The target is a bacterial HicB-like antitoxin domain-containing protein of a toxin-antitoxin system.

Target sequence: MKIEYPAIFDPADEGGYTITFSDFPEAISEGDTIEEANYNAIEVLDLTLKSRMEDNEIIPLPHSESGGNVHMIAPDVNIQAALLVKLNRGDRKFSDLARTLGTSWPAVSRLEDPKHWPSLRQLDKIAAALGKRLVLSLE

Starting minibinder sequence: SREEALLAKIQQAQIEAFAKILKVEEEEIKGVVEKSLDEFLEAMKDEINEEETQLAKQVFGKFYLIQLELKRRKNERRELNQ

The predicted pose of the binder on its target:
Amino acid sequence: MKIEYPAIFDPADEGGYTITFSDFPEAISEGDTIEEANYNAIEVLDLTLKSRMEDNEIIPLPHSESGGNVHMIAPDVNIQAALLVKLNRGDRKFSDLARTLGTSWPAVSRLEDPKHWPSLRQLDKIAAALGKRLVLSLE
Amino acid sequence: SREEALLAKIQQAQIEAFAKILKVEEEEIKGVVEKSLDEFLEAMKDEINEEETQLAKQVFGKFYLIQLELKRRKNERRELNQ
């Protein structure tokens, strides 16, 4: 699972871009250049995902989209990590995963906190407990 | 202007979100969404239930808070880069 969402960068008549996300109607921003629009798209996606996660709102599954104005945006890595755990855990209880990992359920629950920065060891262990393998890449 | 384009996107996204929540056509609510939340809820009071009212309040508030936080962060970046 790759944590990224499609953004639309619409050119504005007087230059620059407006930024929208089909999966997150509240995630709206703008930028003067493509580089700034990419930065601002990440920022608004981060804010939106943090807000939804804190409020226990539905997070749509990541999906790919193509198009001339479509830019695939990944949130910051701490949010990517939290979403990988959350979306792969599904309906499993934190207590069941904690038992498998030999740790407390609050320690497991913290791995879905978007403000948390887990260690690679923690991510590797939770991935294995979920029946998954952690695969890392730089793009 | 860019600000006008941004506001138009925000208003259009609110119209689409509310139309989906209320299961109505966008044209039925377009003029109502351009008003305040209180004016919107009053106009729709006989067409939505309490659950739909709470969803509308959450959606409306979330759009505002995100834009406010984006503006706050942009100002902080300018101060730190000076």
């Amino acid at each position: 699972m790759k944590i990224e969402y499609p953004a639309i960068f619409d050119p504005a008549d007087e230059g620059g871009y407006t930024i929208t996300f089909s999966d997150f109607p509240e995630a709206i921003s703008e930028g003067d250049t493509i580089e700034e629009a990419n930065y601002n798209a990440i920022e608004v996606l981060d804010l939106t995902l943090k807000s939804r996660m804190e409020d226990n709102e539905i997070i749509p599954l990541p999906h790919s989209e193509s198009g001339g104005n479509v830019h695939m945006i990944a949130p910051d890595v701490n949010i990517q990590a939290a979403l990988l755990v959350k979306l792969n855990r599904g309906d499993r209880k934190f207590s069941d995963l904690a038992r498998t990992l030999g740790t407390s359920w609050p320690a497991v629950s913290r791995l879905e906190d978007p403000k948390h920065w887990p260690s690679l060891r923690q991510l590797d262990k939770i991935a294995a407990a979920l029946g998954k393998r952690l695969v890392l890449s730089l793009e | 202007s860019r600000e006008e384009a941004l506001l138009a996107k925000i208003q259009q996204a609110q119209i689409e979100a509310f139309a989906k929540i209320l299961k109505v056509e966008e044209e039925e609510i377009k003029g109502v969404v351009e008003k305040s939340l209180d004016e919107f809820l009053e106009a729709m009071k006989d067409e939505i239930n309490e659950e739909e009212t709470q969803l509308a309040k959450q959606v409306f508030g979330k759009f505002y808070l995100i834009q406010l936080e984006l503006k706050r962060r942009k100002n902080e970046r300018r101060e730190l880069n000076q």

All structures and binding effects described here are computed predictions, and none has been measured.

What happens when the starting binder takes A5L in helix 1 and R73D in helix 3?

Predicted binding is weaker. R73D reverses a charge and A5L adds bulk, but neither design can be placed reliably on the target, so contacts cannot explain the loss. The starting design remains the parent sequence, on which the next trial builds.

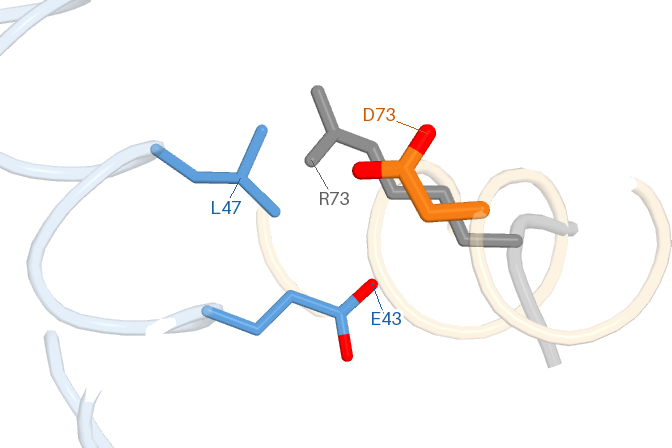
R73D near target Glu43 and Leu47, with the old side chain gray, the new one orange and target residues blue. These views use one predicted model apiece and draw its polar contacts as dashes; some don't hold up in repeat predictions, and the text doesn't count them.

How does the binder fare with L6Y in helix 1 and R77M in helix 3?

Predicted binding is about the same. Adding an aromatic ring and removing a positive charge leaves the binding mode as uncertain as before, and neither substitution is kept.

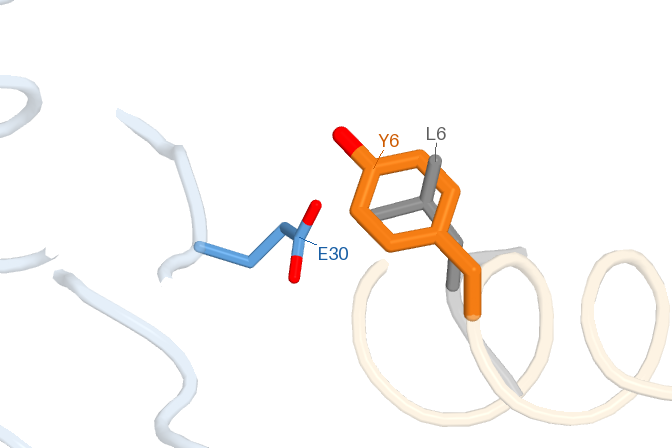
L6Y near target Glu30, with the old binder laid onto the new pose.

What comes of pairing R2K in helix 1 with F63K in helix 3?

The pair is computed to be unfavorable and is dropped. One substitution preserves a positive charge and the other replaces an aromatic ring with one, but there is no dependable complex to show which matters.

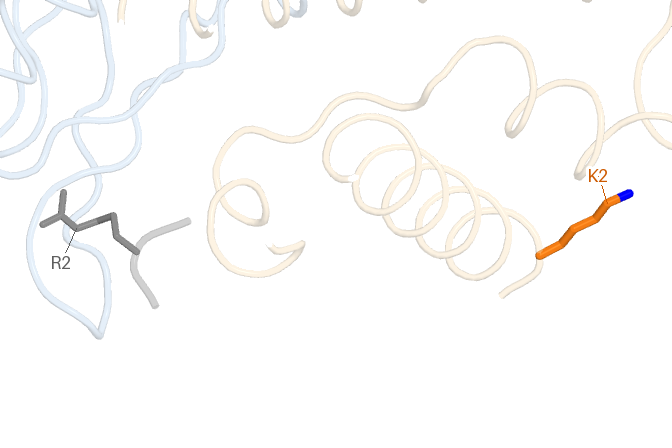
R2K, with the old binder laid onto the new pose and no target residue close enough to draw.

What do E4A in helix 1 and Q58H in helix 3 do together?

Predicted binding is stronger, and this variant becomes the parent sequence. The binder now takes a defined position, in which its His58 hydrogen-bonds to Glu57 in a target loop. Binder Ala4 makes no lasting contact. A histidine ring can donate a hydrogen bond to a carboxylate, while alanine favors a helix, so either substitution could contribute.

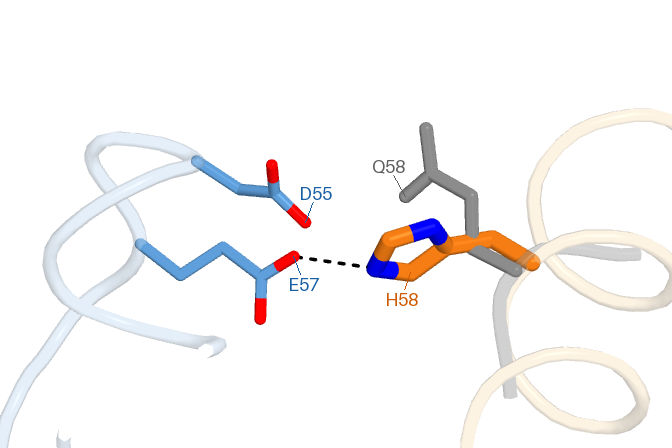
Q58H beside target Asp55 and Glu57.

How does this parent sequence respond to I66T and E69L, both in helix 3?

Predicted binding is much weaker, so both are discarded. In the parent sequence, Ile66 rests against target Glu26 and Thr48, and binder Glu69 against target Leu47. The variant has no reliable placement. The smaller, more polar threonine may pack less well than isoleucine, though its effect cannot be separated from that of E69L.

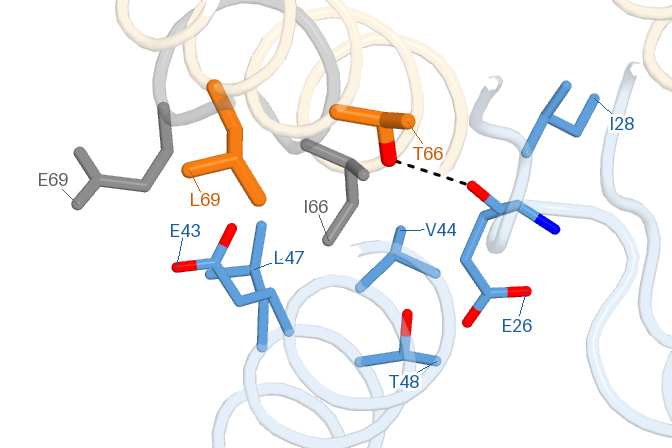
I66T and E69L with target Glu26, Leu47 and Thr48.

What if helix 3 takes K62H and Q67V instead?

This trial is computed to be strongly unfavorable. Binder Lys62 had formed salt bridges with target Asp55 and Glu57, hydrogen-bonded to Ser51 and lain against Glu26. Binder Gln67 had hydrogen-bonded to the backbone of target Ile28. Histidine is shorter than lysine and mostly neutral, and valine's side chain cannot hydrogen-bond, which may be why the variant no longer settles into a clear position.

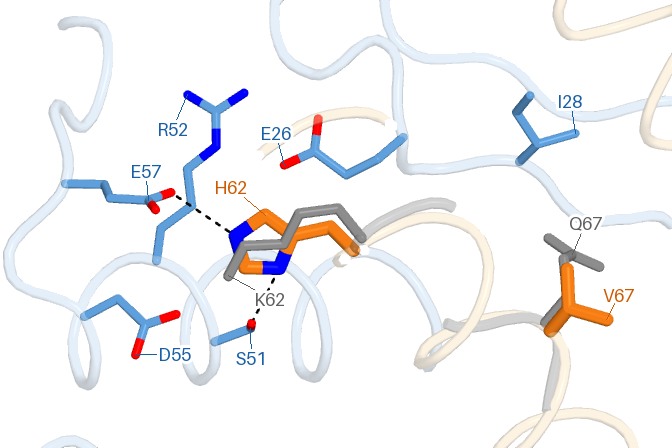
K62H and Q67V with target Ile28, Ser51, Asp55 and Glu57.

What is the effect of K9F in helix 1 with K62W in helix 3?

Predicted binding is far weaker. Binder Lys9 had touched target Thr18 and formed a salt bridge with Asp10, while binder Lys62 had paired with target Asp55 and Glu57. Aromatic rings cannot replace those charge pairs, a plausible reason that the complex becomes poorly defined.

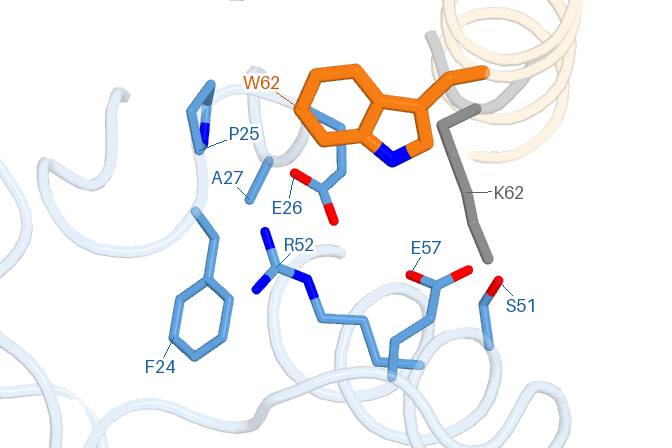
K62W near target Glu26, Ser51 and Glu57, with the variant laid onto the earlier design's pose.

And what of K9I and K62N at the same two positions?

These too are computed to be highly unfavorable, and the parent sequence stands. Again no trustworthy arrangement emerges. Both side chains are smaller than the aromatic ones, so bulk alone is an unlikely explanation. The two trials share the loss of two long, positive side chains facing target carboxylates.

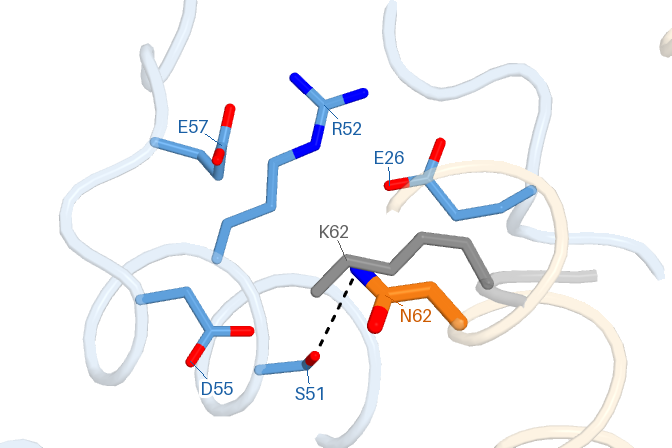
K62N with target Glu26, Ser51, Asp55 and Glu57.

Where do Q67H and L70M, both in helix 3, leave the design?

Predicted binding is weaker. Binder His67 loses glutamine's hydrogen bond to the target Ile28 backbone and finds no steady partner. Binder Met70 keeps leucine's contacts with target Glu43, Val44 and Leu47 and adds Asn40. Elsewhere, binder Arg77 reaches target Tyr39 and Asn40, but binder Phe63 and Arg73 stop packing against target Ile28 and Glu43, respectively. The losses appear to outweigh the gains.

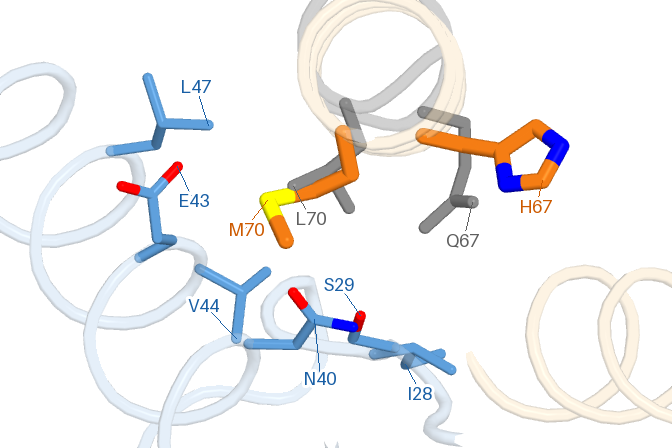
Q67H and L70M with target Ile28, Asn40, Glu43, Val44 and Leu47.

What follows from K9H in helix 1 and I66V in helix 3?

The combination is computed to be unfavorable. Binder His9 hydrogen-bonds to target Thr18 and touches Thr20, but lacks lysine's salt bridge to Asp10. Binder Val66, one carbon smaller than isoleucine, only grazes target Glu26, Val44, Leu47 and Thr48. Either loss could be responsible, and new contacts from binder Arg2 to target Ala12 and binder Ala13 to target Pro25 apparently do not compensate.

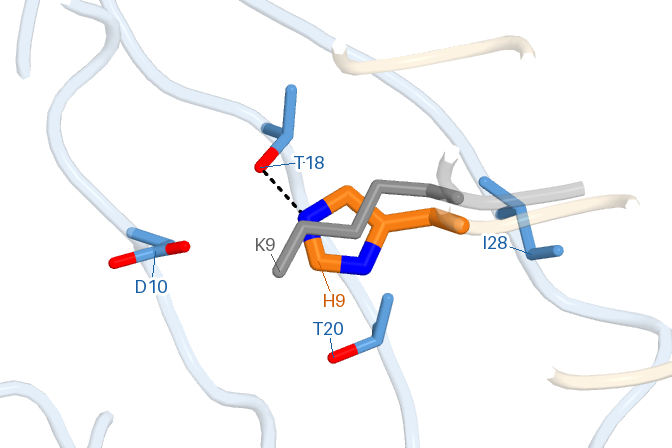
K9H with target Asp10, Thr18 and Thr20.

How do K62N and I66V behave when combined in helix 3?

Predicted binding is much weaker. The variant gives up the charge that paired with target Asp55 and Glu57, trims the side chain that met Glu26 and Thr48, and cannot be positioned with confidence. I66V was compatible with a defined complex in the previous trial, so suspicion falls on K62N, although it is not tested alone.

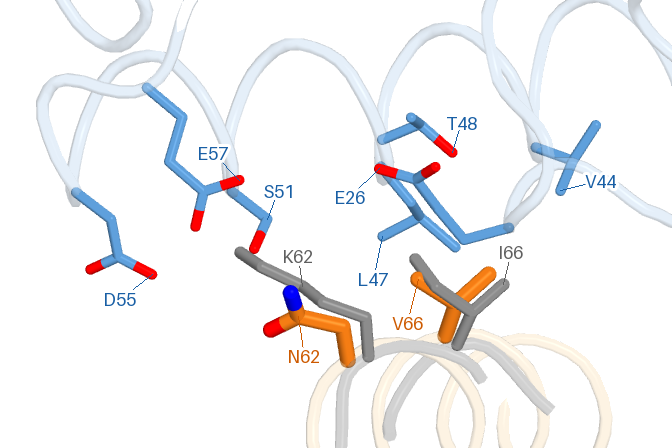
K62N and I66V with target Glu26, Thr48, Asp55 and Glu57.

What results from R2V in helix 1 and Q67K in helix 3?

The pair is computed to be very unfavorable. Binder Arg2 had made salt bridges with target Glu30 and Asp32 and a hydrogen bond to the Gly15 backbone, none of which a valine side chain can supply. Lysine may also be a poor stand-in for glutamine at the target Ile28 backbone. The variant's placement is too uncertain to distinguish these explanations.

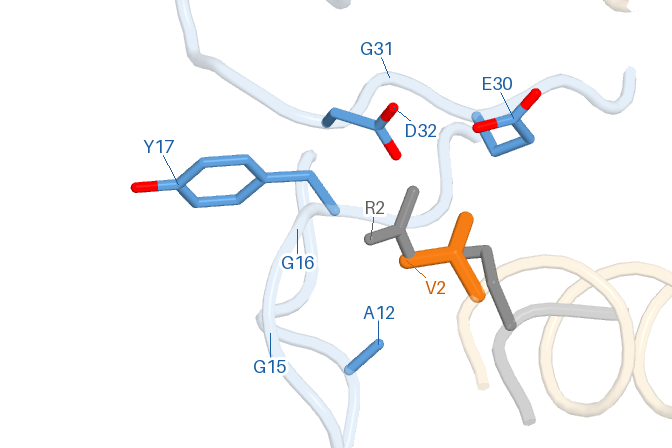
R2V with target Gly15, Glu30 and Asp32.

How does the design respond to E3R in helix 1 and H58N in helix 3?

Predicted binding is weaker, leaving the parent sequence unchanged. Binder Glu3 had no regular target partner, whereas His58 had hydrogen-bonded to target Glu57. The variant lacks a well-defined binding mode. Asparagine may reach that carboxylate less easily, or the charge reversal may act indirectly.

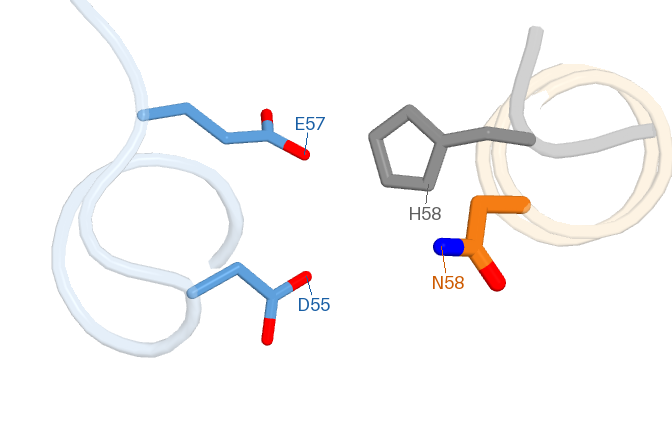
H58N beside target Asp55 and Glu57.

What happens with F18H and L22Q, both in helix 1?

Predicted binding is much stronger, and both substitutions enter the parent sequence. Neither old side chain had engaged the target consistently. Now binder His18 lies across the target strand at Ile28, Ser29 and Glu30, and binder Gln22 brushes Glu30. Polar side chains may suit this partly charged surface better than hydrophobic ones.

The binder also shifts. Its Leu7 and Gln11 meet target Pro25, and Gln11 hydrogen-bonds to the backbone of target Phe21, while binder Arg2 and Lys9 lose their salt bridges. The predicted gain may reflect this whole rearrangement.

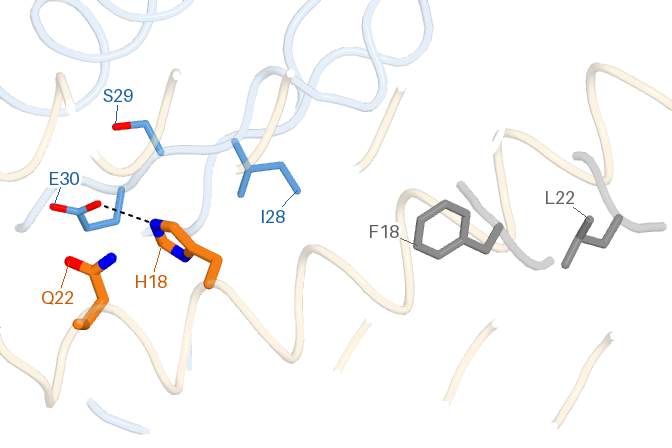
F18H and L22Q with target Ile28, Ser29 and Glu30, the old binder laid onto the new pose.

What do K20I in helix 1 and S36A in helix 2 do to this parent sequence?

They are computed to be roughly neutral and are not kept. Neither position makes a sustained target contact before or after, which fits the lack of effect.

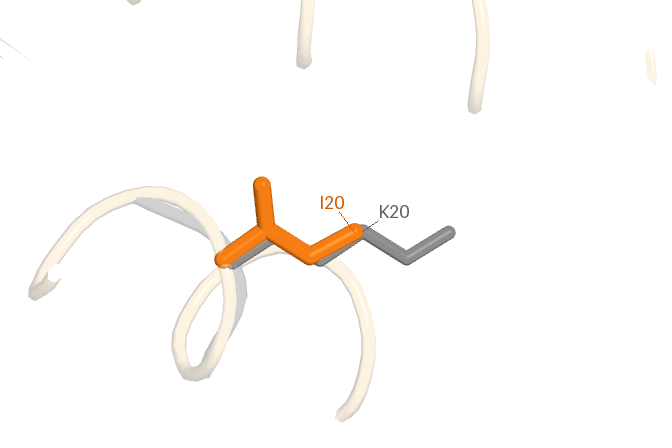
K20I, with no target residue close enough to draw.

How does the binder fare with two tyrosines in helix 1, I15Y and Q22Y?

Predicted binding is essentially unchanged, so the parent sequence stays. Binder Tyr15 retains isoleucine's contact with target Thr20, adds Thr18 and hydrogen-bonds to Asp10. Binder Tyr22 sits more fully against target Glu30 than glutamine did. The contacts do not explain why these additions bring no benefit.

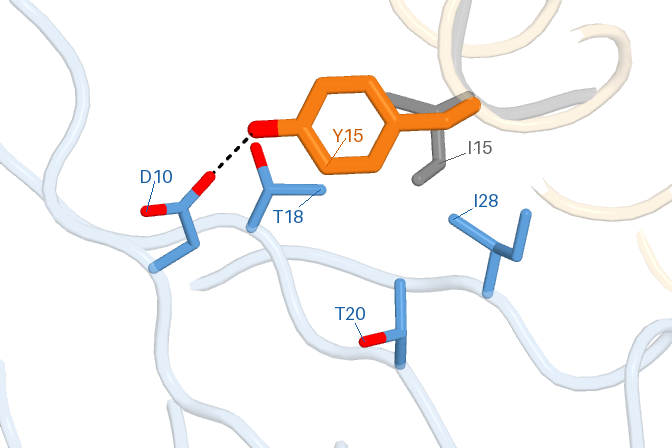
I15Y with target Asp10, Thr18 and Thr20.

What is the effect of Q14L in helix 1 with L70Y in helix 3?

The trial is computed to be about neutral and is not carried forward. Binder Leu14, like the glutamine before it, only skims target Pro25, Glu26 and Ile28. Binder Tyr70 exchanges leucine's contacts with target Glu43, Val44 and Leu47 for Ser29, Asn40 and a hydrogen bond to Glu30, perhaps an even trade. Elsewhere, binder Arg77 meets target Tyr39, while binder Arg73 approaches the like charge of target Lys50.

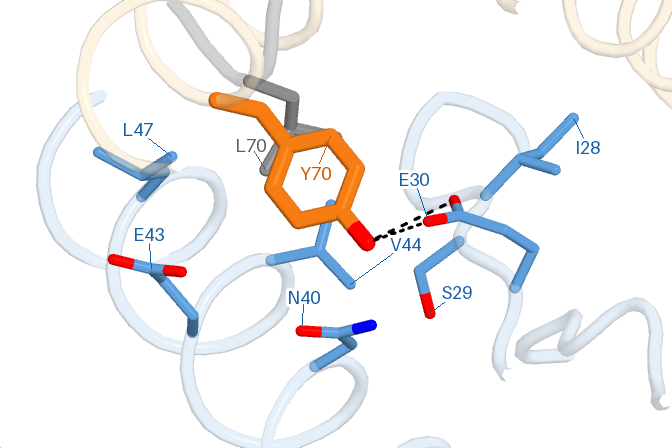
L70Y with target Ser29, Glu30, Asn40, Val44 and Leu47.

What comes of K62L and E69R in helix 3?

Predicted binding is weaker, and both are dropped. Binder Leu62 still touches target Glu26 but loses lysine's hydrogen bonds to Ser51 and salt bridges with Asp55 and Glu57. Binder Arg69 leans on target Leu47 as glutamate did, and binder Ile66 trades target Glu26 for Leu47. The missing polar network is the likeliest cause, consistent with every other trial that replaces Lys62.

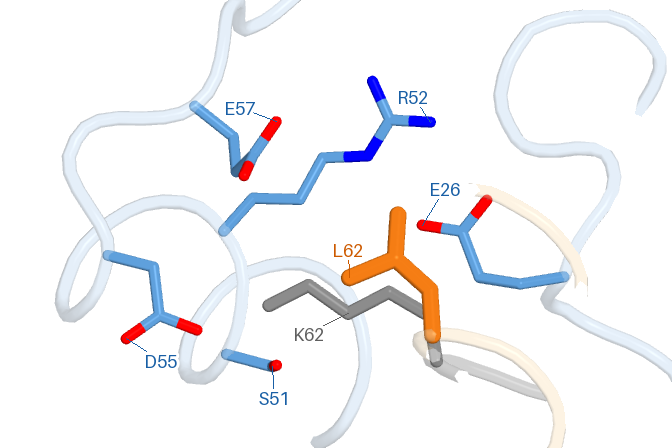
K62L with target Glu26, Ser51, Asp55 and Glu57.

What if helix 3 takes two lysines, L68K and L70K?

Predicted binding stays about level, and neither is adopted. Binder position 68 has no steady partner in either design. Binder Lys70 keeps target Val44, leaves Glu43 and Leu47, hydrogen-bonds to Ser29 and the Ile28 backbone, and forms a salt bridge with Glu30. Binder Lys74 loses its own bridge to that glutamate, so one lysine may simply replace the other.

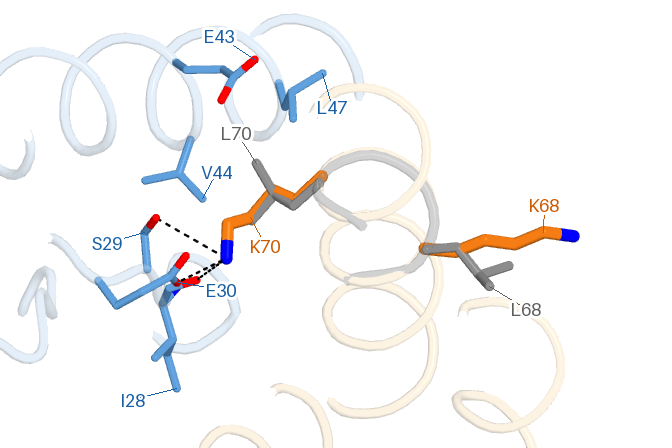
L68K and L70K with target Ile28, Ser29, Glu30 and Val44.

The best design carries E4A, F18H, L22Q and Q58H. Its predicted binding is much stronger than that of the starting design, and its interface is modelled with confidence.

Final sequence: SREAALLAKIQQAQIEAHAKIQKVEEEEIKGVVEKSLDEFLEAMKDEINEEETQLAKHVFGKFYLIQLELKRRKNERRELNQ

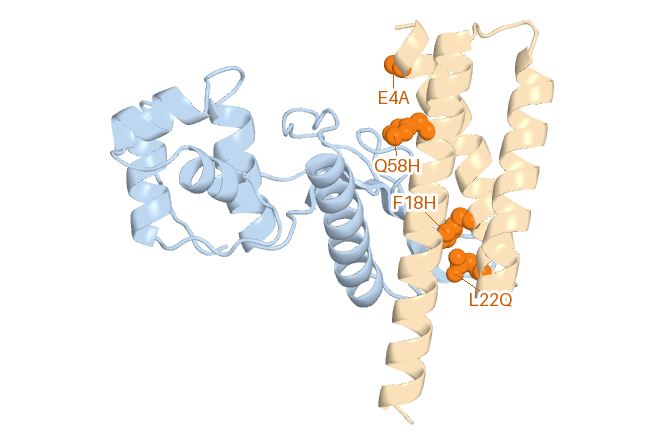
The final complex, with the target pale blue, the binder pale orange and side chains that differ from the start as orange spheres.

The predictions favor a binder that meets this target with helices 1 and 3, although paired substitutions make each residue's role an inference. The best-supported preference is a long, positive side chain at binder position 62, where lysine engages target Ser51, Asp55 and Glu57. Hydrogen-bonding side chains suit two nearby sites, with binder His58 at target Glu57 and binder Gln67 at the target Ile28 backbone. Binder Phe63 and Ile66 supply hydrophobic packing around target Glu26, Ile28 and Thr48. Binder Arg73 and Arg77 pair with target Glu43, and binder Lys74 with target Glu30.

On helix 1, the favored arrangement puts polar His18 and Gln22 by the target strand at Ile28 to Glu30, with binder Leu7, Gln11 and Ile15 covering target Thr20, Phe21 and Pro25. Binder position 70 appears to tolerate leucine, tyrosine or lysine, and tyrosines at 15 and 22 bring no computed gain. The predictions argue against removing the charge at binder position 62, shrinking Ile66, or giving up the hydrogen bonds of His58 and Gln67.